The binder covers a surface of a bifunctional nuclease family protein from a Calditrichota bacterium. That surface includes the target's N-terminal strand, a second strand near its C-terminus, and the faces of neighbouring helices. Nothing here has been measured: every structure and every effect on binding is a prediction.

The target sequence is: MILKEIDGERTLPIIIGEYEAQSIALGLENIMPPRPITHDLLLNMLETLDAKIERVIISDLRSNTYYAIIQVRSQARMYDIDARPSDAIALAVRQNIQIFIEEEVMRKGAYDAK

The 70-residue minibinder starts as: QYVEVEKLYLVYPTKVNEKNLEKAIKKAIKFANEKFDDDDDDDYYYYYETMYDDDGNPFIAIIFSKKLKQ

Modelled complex:
Amino acid sequence: MILKEIDGERTLPIIIGEYEAQSIALGLENIMPPRPITHDLLLNMLETLDAKIERVIISDLRSNTYYAIIQVRSQARMYDIDARPSDAIALAVRQNIQIFIEEEVMRKGAYDAK
Amino acid sequence: QYVEVEKLYLVYPTKVNEKNLEKAIKKAIKFANEKFDDDDDDDYYYYYETMYDDDGNPFIAIIFSKKLKQ
């Protein structure tokens, strides 16, 4: 999976599993399987509990492992949920949620063609 | 602070020797960055490319890209 920054040339490559990549692709294409898959189920659970995803952030890079935060609003409170980047992105693309990268993470991990 | 993501690429290197997988991914990333740097506002884009690992073995990179909706 490759994330490209807005108004710039930097890209962040994150190696993810094939299942997670397929789930992201389904979300990008708005394809609804006959049964909800894991990421559809998670969104259904959030909706049932009156919780909304505000944004997702690729928040850290430690020992070649990327970390993400899913920021969730419920009852006027904000919650930071630790997640794999693949799962955070799979949820974000289903609901058109903005995806962010910490500048330090981008600086450490970004590919620059020049 | 935060950098906003505007575009996402899914790259599927197939038939790659496990030894060369990471290097093949890096080559496919470089190709995607050079090929898809331009001008398409809101479209999904799907591409097949035959590429070669450092040992000269062929592999197929399947590249899916989409500009994220704001």

Binder strands 1 and 2 form backbone hydrogen bonds with target Ile99 and Ile101 on one side, and with target Ile2, Lys4 and Ile6 on the other. Binder helix 1 lies near target Pro13 and Tyr111. All replacements are in the binder, and each mutant is compared with the parent sequence, meaning the best design so far.

The first mutant carries Lys7→Glu, Tyr44→Phe and Lys69→Glu, and its interface is predicted to be worse than the parent's. In the parent, Lys7 bonds through its backbone to target Lys4, Tyr44 rests on target Glu29, and Lys69 grazes target Asn96. The mutant cannot be placed confidently on the target, so its contacts are unknown. The added negative charge may suit this acid-rich target poorly.

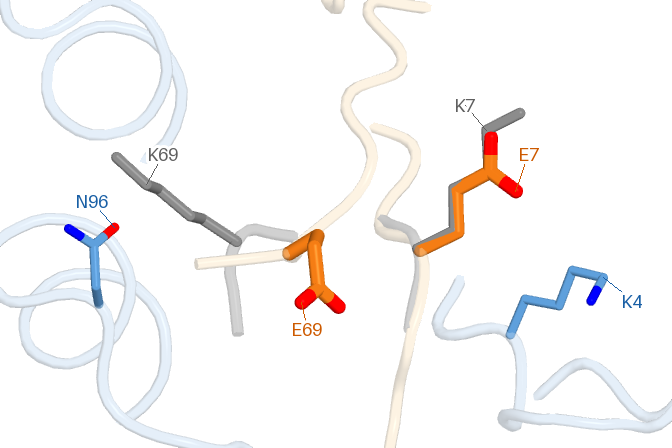
Lys7→Glu and Lys69→Glu with target Lys4 and Asn96; in close-ups, old side chains are gray, new ones orange and target residues blue. Dashes in these pictures mark polar contacts in a single prediction; the text goes by what most predictions agree on, which may be fewer bonds.

With Val3→Ile and Phe64→Ile, the mutant loses to the parent on predicted affinity. Val3 sits against target Glu5, Glu103 and Met106, while Phe64 covers target Leu28 and Glu29. No reliable pose emerges. Both positions stay hydrophobic, so shape may matter at one or both.

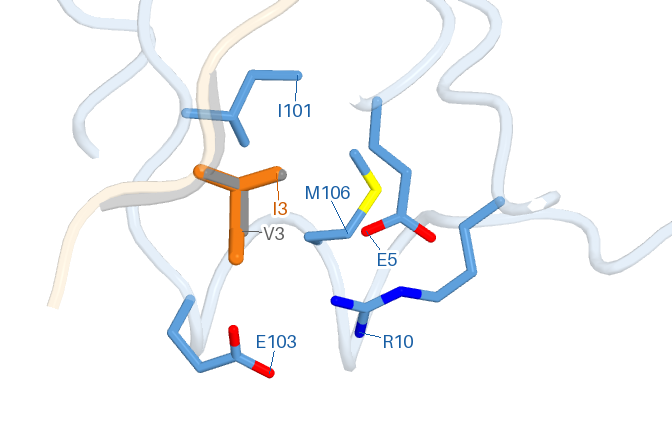
Val3→Ile with target Glu5, Glu103 and Met106.

Glu4→Gln, Leu8→Phe and Asp37→Leu together are predicted to bind worse, with an uncertain pose. Glu4 hydrogen-bonds to target Gln98, and Leu8 nestles among target Met1, Leu3 and Ile24, where a rigid ring might not fit. Removing the like charge of Asp37 beside target Glu9 does not rescue the combination.

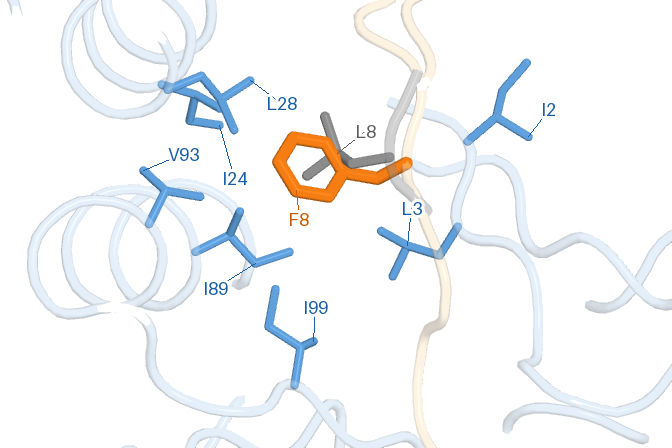
Leu8→Phe among target Leu3, Ile24, Leu28 and Ile89.

Combining Glu6→Gln, Leu8→Phe and Asp37→Glu seems to hurt predicted binding. Glu6 forms a salt bridge with target Lys4, which neutral glutamine cannot reproduce, and position 37 stays acidic. The pose is again unresolved. Phe8 is now shared by two weaker mutants, though neither isolates it.

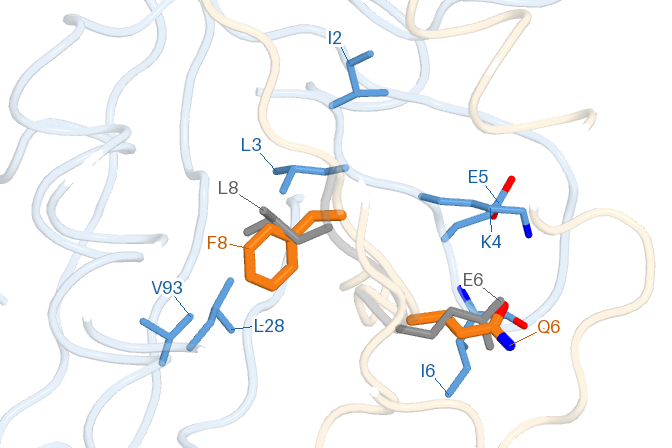
Leu8→Phe and Glu6→Gln with target Leu3, Lys4, Ile6 and Leu28.

Tyr2→Trp, Val3→Ile and Val5→Gln give a predicted interface that is likely poorer than the parent's. Tyr2 lies on target Ile57, Phe100 and Glu102, and Val5 on target Leu3, Ile99 and Ile101. No dependable model results, but a polar amide among those last three hydrocarbons is a plausible cost.

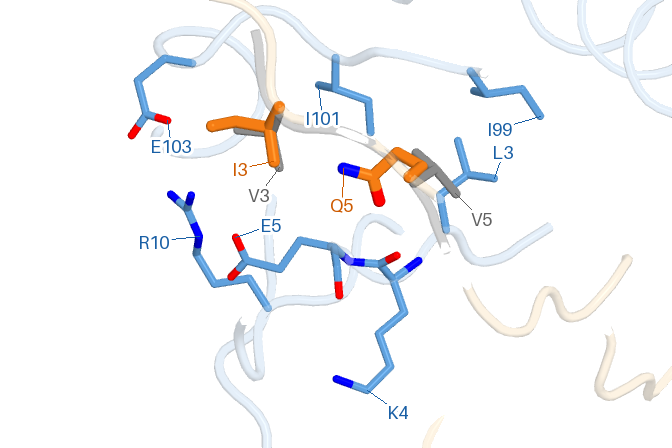
Val5→Gln and Val3→Ile with target Leu3, Ile99, Ile101 and Glu103.

Against the parent, the Glu6→Asn, Ile29→Gln mutant loses on computed affinity and has no well-defined placement. Asparagine gives up the charge that pairs with target Lys4. Glutamine brings a polar group to where Ile29 meets target Ile2, Pro13 and Tyr111. Either could explain the loss.

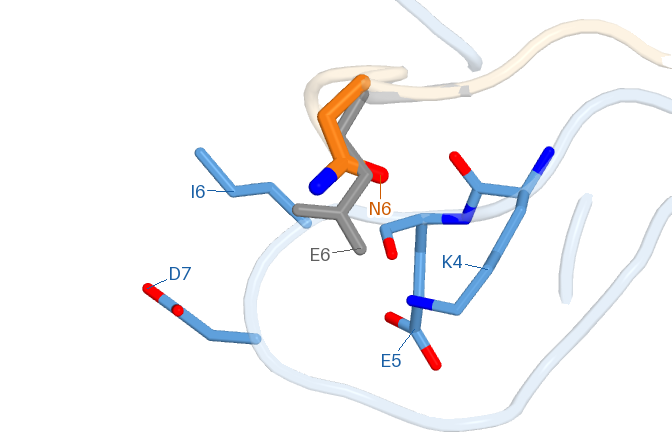
Glu6→Asn with target Lys4, Glu5 and Ile6.

For Leu8→Met with Tyr44→Ser, mutant and parent are predicted to be about equivalent. Met8 keeps target Met1 and Leu3 and trades Ile24 for Ile89, suggesting room for a flexible hydrophobic chain. Ser44 leaves target Glu29, and binder Asn33 loses its hydrogen bond to target Thr11, so neither contact looks essential. The parent stays.

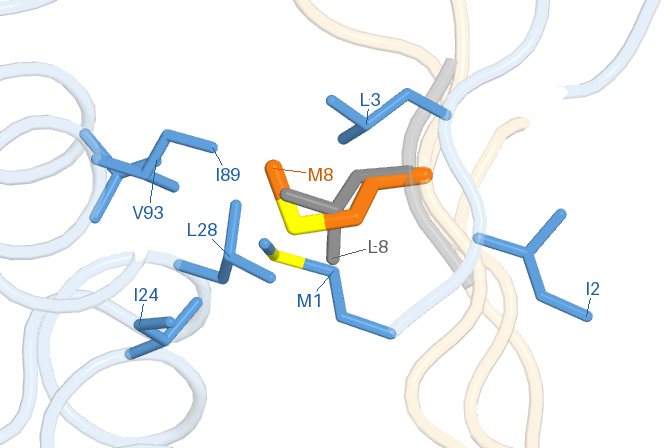
Leu8→Met among target Met1, Leu3, Ile24 and Ile89.

Val5→Ile, Leu8→Ile and Tyr12→Phe together seem to matter little for predicted binding. Ile5 adds a contact with target Lys4, Ile8 exchanges target Ile24 for Leu28, and Phe12 still touches target Ala21. Binder helix 1 meanwhile loses contacts with target Pro13, Ile15 and Tyr111. Gains and losses may cancel, and the replacements are not kept.

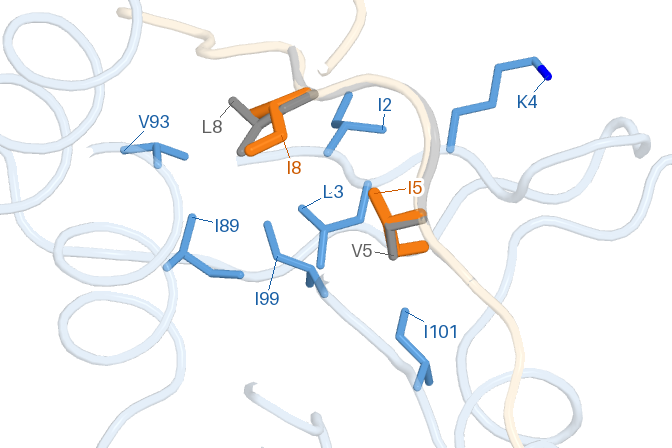
Val5→Ile and Leu8→Ile with target Leu3, Lys4, Ile99 and Ile101.

With Ile25→Val, Asp37→Glu and Gln70→Glu, the modelled interface is likely worse than the parent's. Valine shortens a side chain that reaches target Ile15, position 37 retains its charge near target Glu9, and Gln70 only brushes target Gln98. With the pose in doubt, the contacts do not settle the cause.

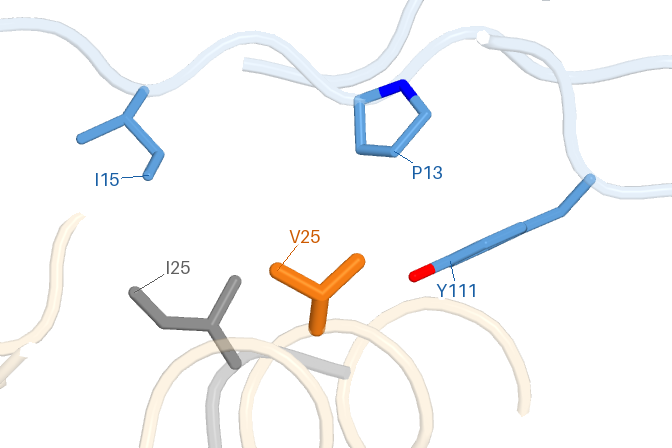
Ile25→Val with target Pro13, Ile15 and Tyr111.

The mutant with Val5→Arg, Ile29→Leu and Leu68→Phe falls behind the parent on predicted affinity and finds no convincing pose. Leu68 makes only marginal contact, and position 29 stays aliphatic. Arginine is the natural suspect, since it puts a long, charged chain where Val5 fits among target Leu3, Ile99 and Ile101.

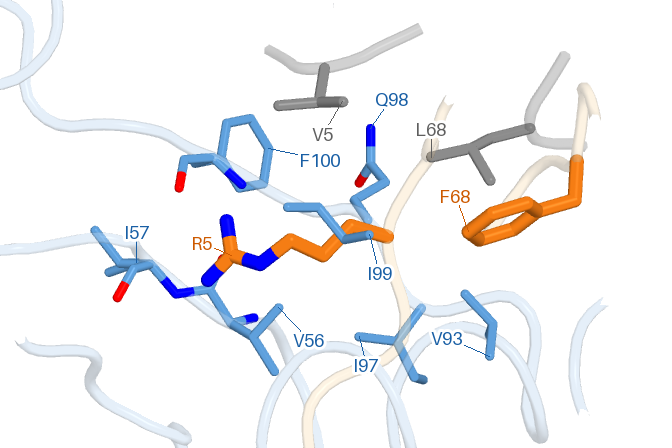
Val5→Arg and Leu68→Phe, laid onto the parent's pose, with target Val93, Ile99 and Phe100.

Leu8→Ile, Val11→Thr and Asn33→Gln, set against the parent, are predicted to be worse. Val11 touches target Ile2, and Asn33 touches target Thr11 and Tyr111. The new contacts cannot be read with confidence. Ile8 has already appeared in a tie, which points tentatively to the more polar Thr11 or the longer Gln33 of the binder.

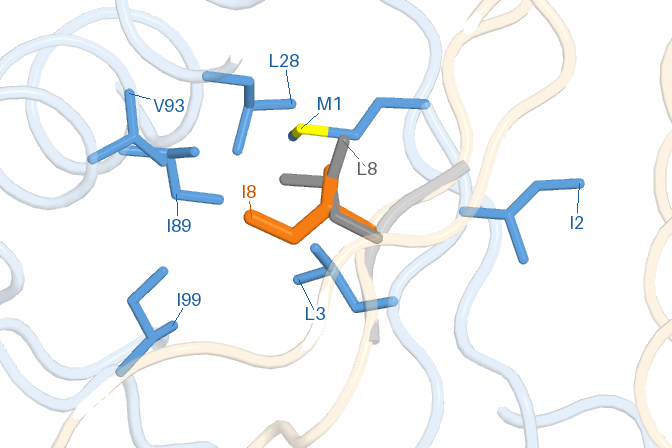
Leu8→Ile with target Met1, Leu3 and Leu28.

Val3→Gly with Lys30→Gln appears to weaken modelled binding and leaves the pose unsettled. Lys30 leans on target Tyr111 in the parent. Glycine removes the side chain that meets target Met106, and its flexibility may loosen the strand pairing with target Ile101.

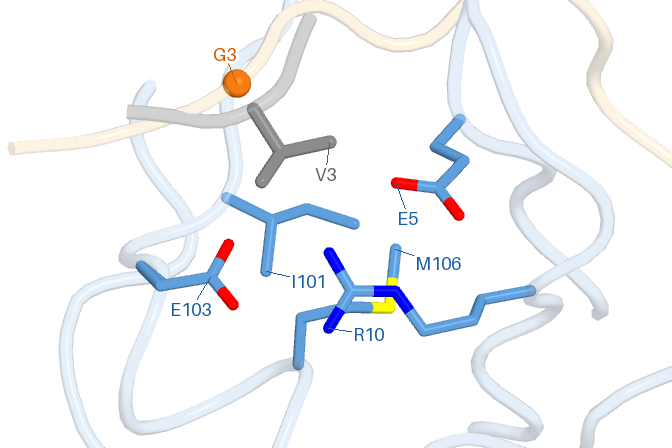
Val3→Gly with target Glu5, Ile101, Glu103 and Met106.

Leu8→Ile with Ala32→Ile gives an interface predicted to be far better than the parent's. Ile8 again sits against target Met1, Leu3 and Leu28. Ala32 scarcely reaches target Ile2, whereas Ile32 packs against it, although binder Ile29 loses its own contact there. Since earlier Ile8 mutants bring no gain, filling the space beside target Ile2 is the likelier explanation, but Ile32 is not tested alone. This mutant becomes the parent sequence.

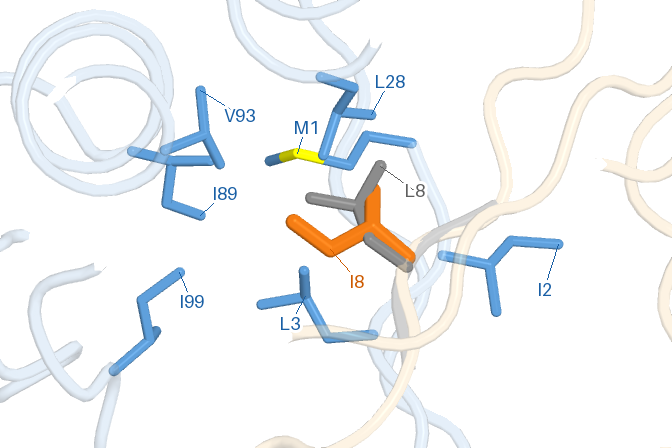
Leu8→Ile with target Met1, Leu3, Leu28 and Ile89.

Against this new parent, Leu10→Gly, Ile29→Tyr and Ile32→Leu lose heavily on predicted affinity, and no trustworthy pose remains. Glycine strips away the side chain covering target Met1, Ile24 and Ala25. Tyrosine adds bulk beside target Pro13 and Tyr111, and leucine changes the shape presented to target Ile2. Any of these could contribute.

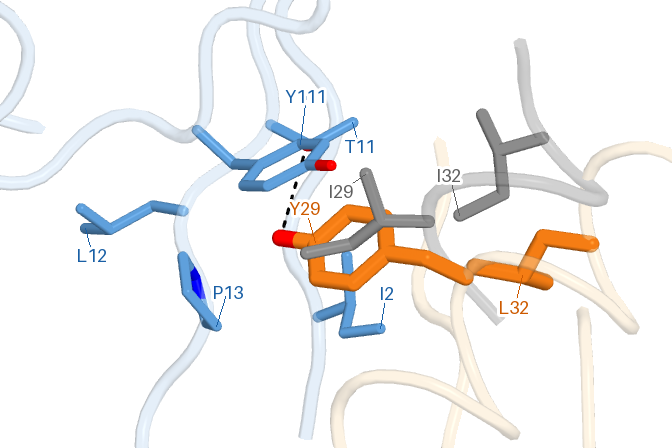
Ile29→Tyr and Ile32→Leu with target Ile2, Pro13 and Tyr111.

For Ile32→Phe with Tyr46→His, the prediction is far worse than for the parent. The mutant's placement is unclear, but a ring may be too large beside target Ile2. Histidine may also fail to preserve the hydrogen bond from Tyr46 to target Glu29.

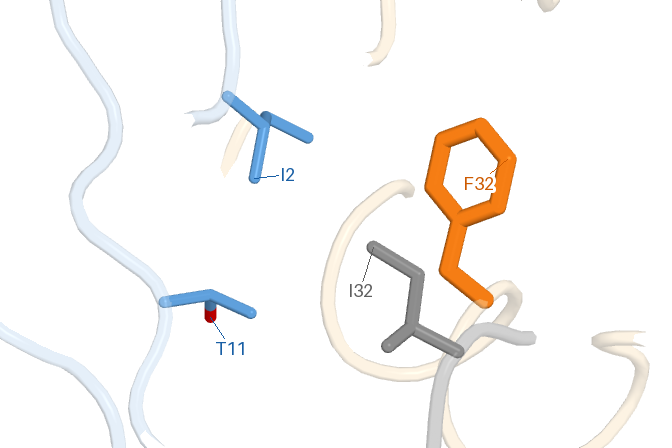
Ile32→Phe with target Ile2 and Thr11.

Glu4→Leu, Tyr12→Phe and Ser65→Gly together seem to help predicted binding. Leu4 gives up the hydrogen bond to target Gln98, but still touches that residue and target Phe100, and adds packing against target Ile6. This hydrophobic neighbourhood may suit leucine better than a charge. Phe12 adds target Gln22 to its contact with Ala21, and position 65 has no lasting contact before or after. The credit cannot be divided, and all three are carried forward.

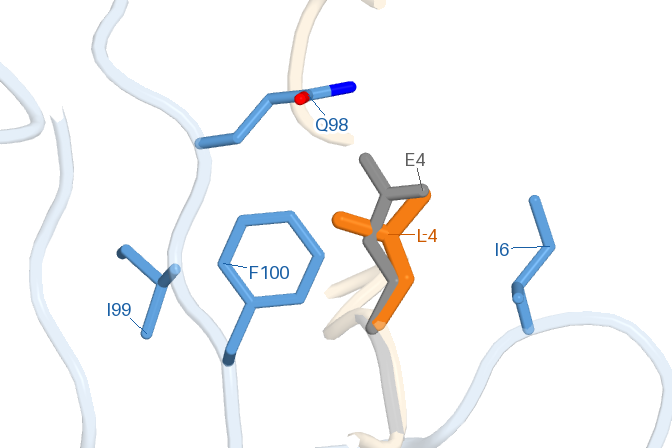
Glu4→Leu with target Ile6, Gln98 and Phe100.

With Gln1→Tyr and Ala28→Ile, the interface is expected to be far worse than the parent's. Tyr1 keeps the backbone bond to target Glu103 and adds packing there. Ile28, like the alanine before it, hardly meets target Ile2. Binder Ile25 and Ile32 both lose that residue, while Ile25 gains target Pro13 and Ile15. The added bulk may shift helix 1 away from target Ile2.

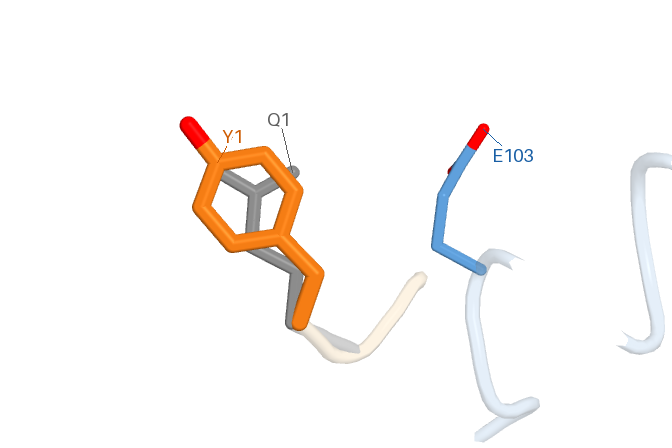
Gln1→Tyr with target Glu103.

The mutant with Gln1→Ser, Ile29→Leu and Asn57→Glu beats the parent on predicted affinity. Ser1 retains the backbone bond to target Glu103, and position 57 stays clear of the target. Leu29 keeps target Pro13 and Tyr111 and also reaches Ile2, a plausible source of the gain. Leu29 also appears in the weaker Arg5 mutant, however, so its benefit is an inference that may depend on context. All three replacements are kept.

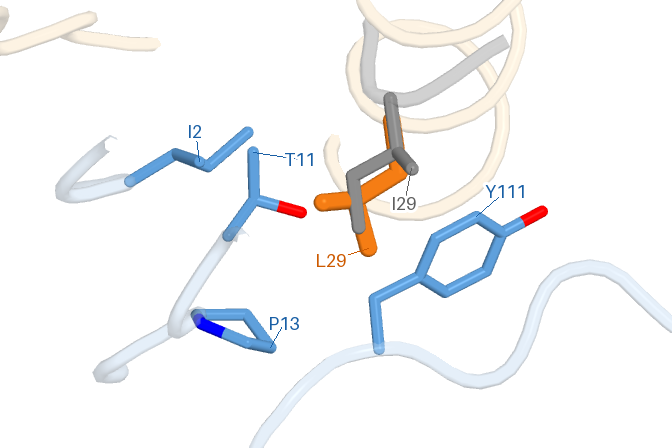
Ile29→Leu with target Ile2, Pro13 and Tyr111.

This is the best design overall, with a confidently modelled interface and far better predicted binding than the start. It carries Gln1→Ser, Glu4→Leu, Leu8→Ile, Tyr12→Phe, Ile29→Leu, Ala32→Ile, Asn57→Glu and Ser65→Gly.

Its sequence is: SYVLVEKIYLVFPTKVNEKNLEKAIKKALKFINEKFDDDDDDDYYYYYETMYDDDGEPFIAIIFGKKLKQ

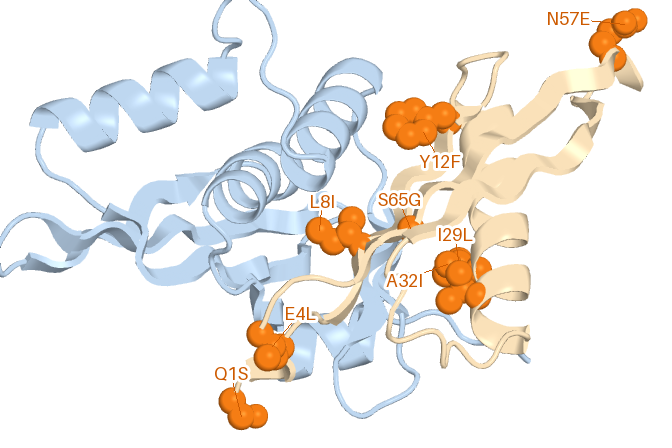
The final complex, with the target pale blue, the binder pale orange and side chains that differ from the start as orange spheres.

For this target, the predictions favor backbone pairing along both target strands, supported by closely fitting hydrophobic side chains. On the binder, that means Tyr2 and Leu4 over target Phe100, Val3 against target Met106, and valine or isoleucine at position 5 against target Leu3, Ile99 and Ile101. Position 8 suits an aliphatic chain beside target Met1 and Leu3, while Leu10, Phe12 and Phe64 cover the target helix from Ala21 to Glu29. An acid at position 6 pairs with target Lys4. Helix 1 does best with Ile25, Leu29 and Ile32 gathered around target Ile2.

The predictions lean against polar side chains at binder positions 5 and 29, glycine at 3 or 10, rings at 8, 29 or 32, loss of the charge at 6, and extra bulk at 1 and 28 together. Each warning comes from combined replacements, so it is a lead to test singly.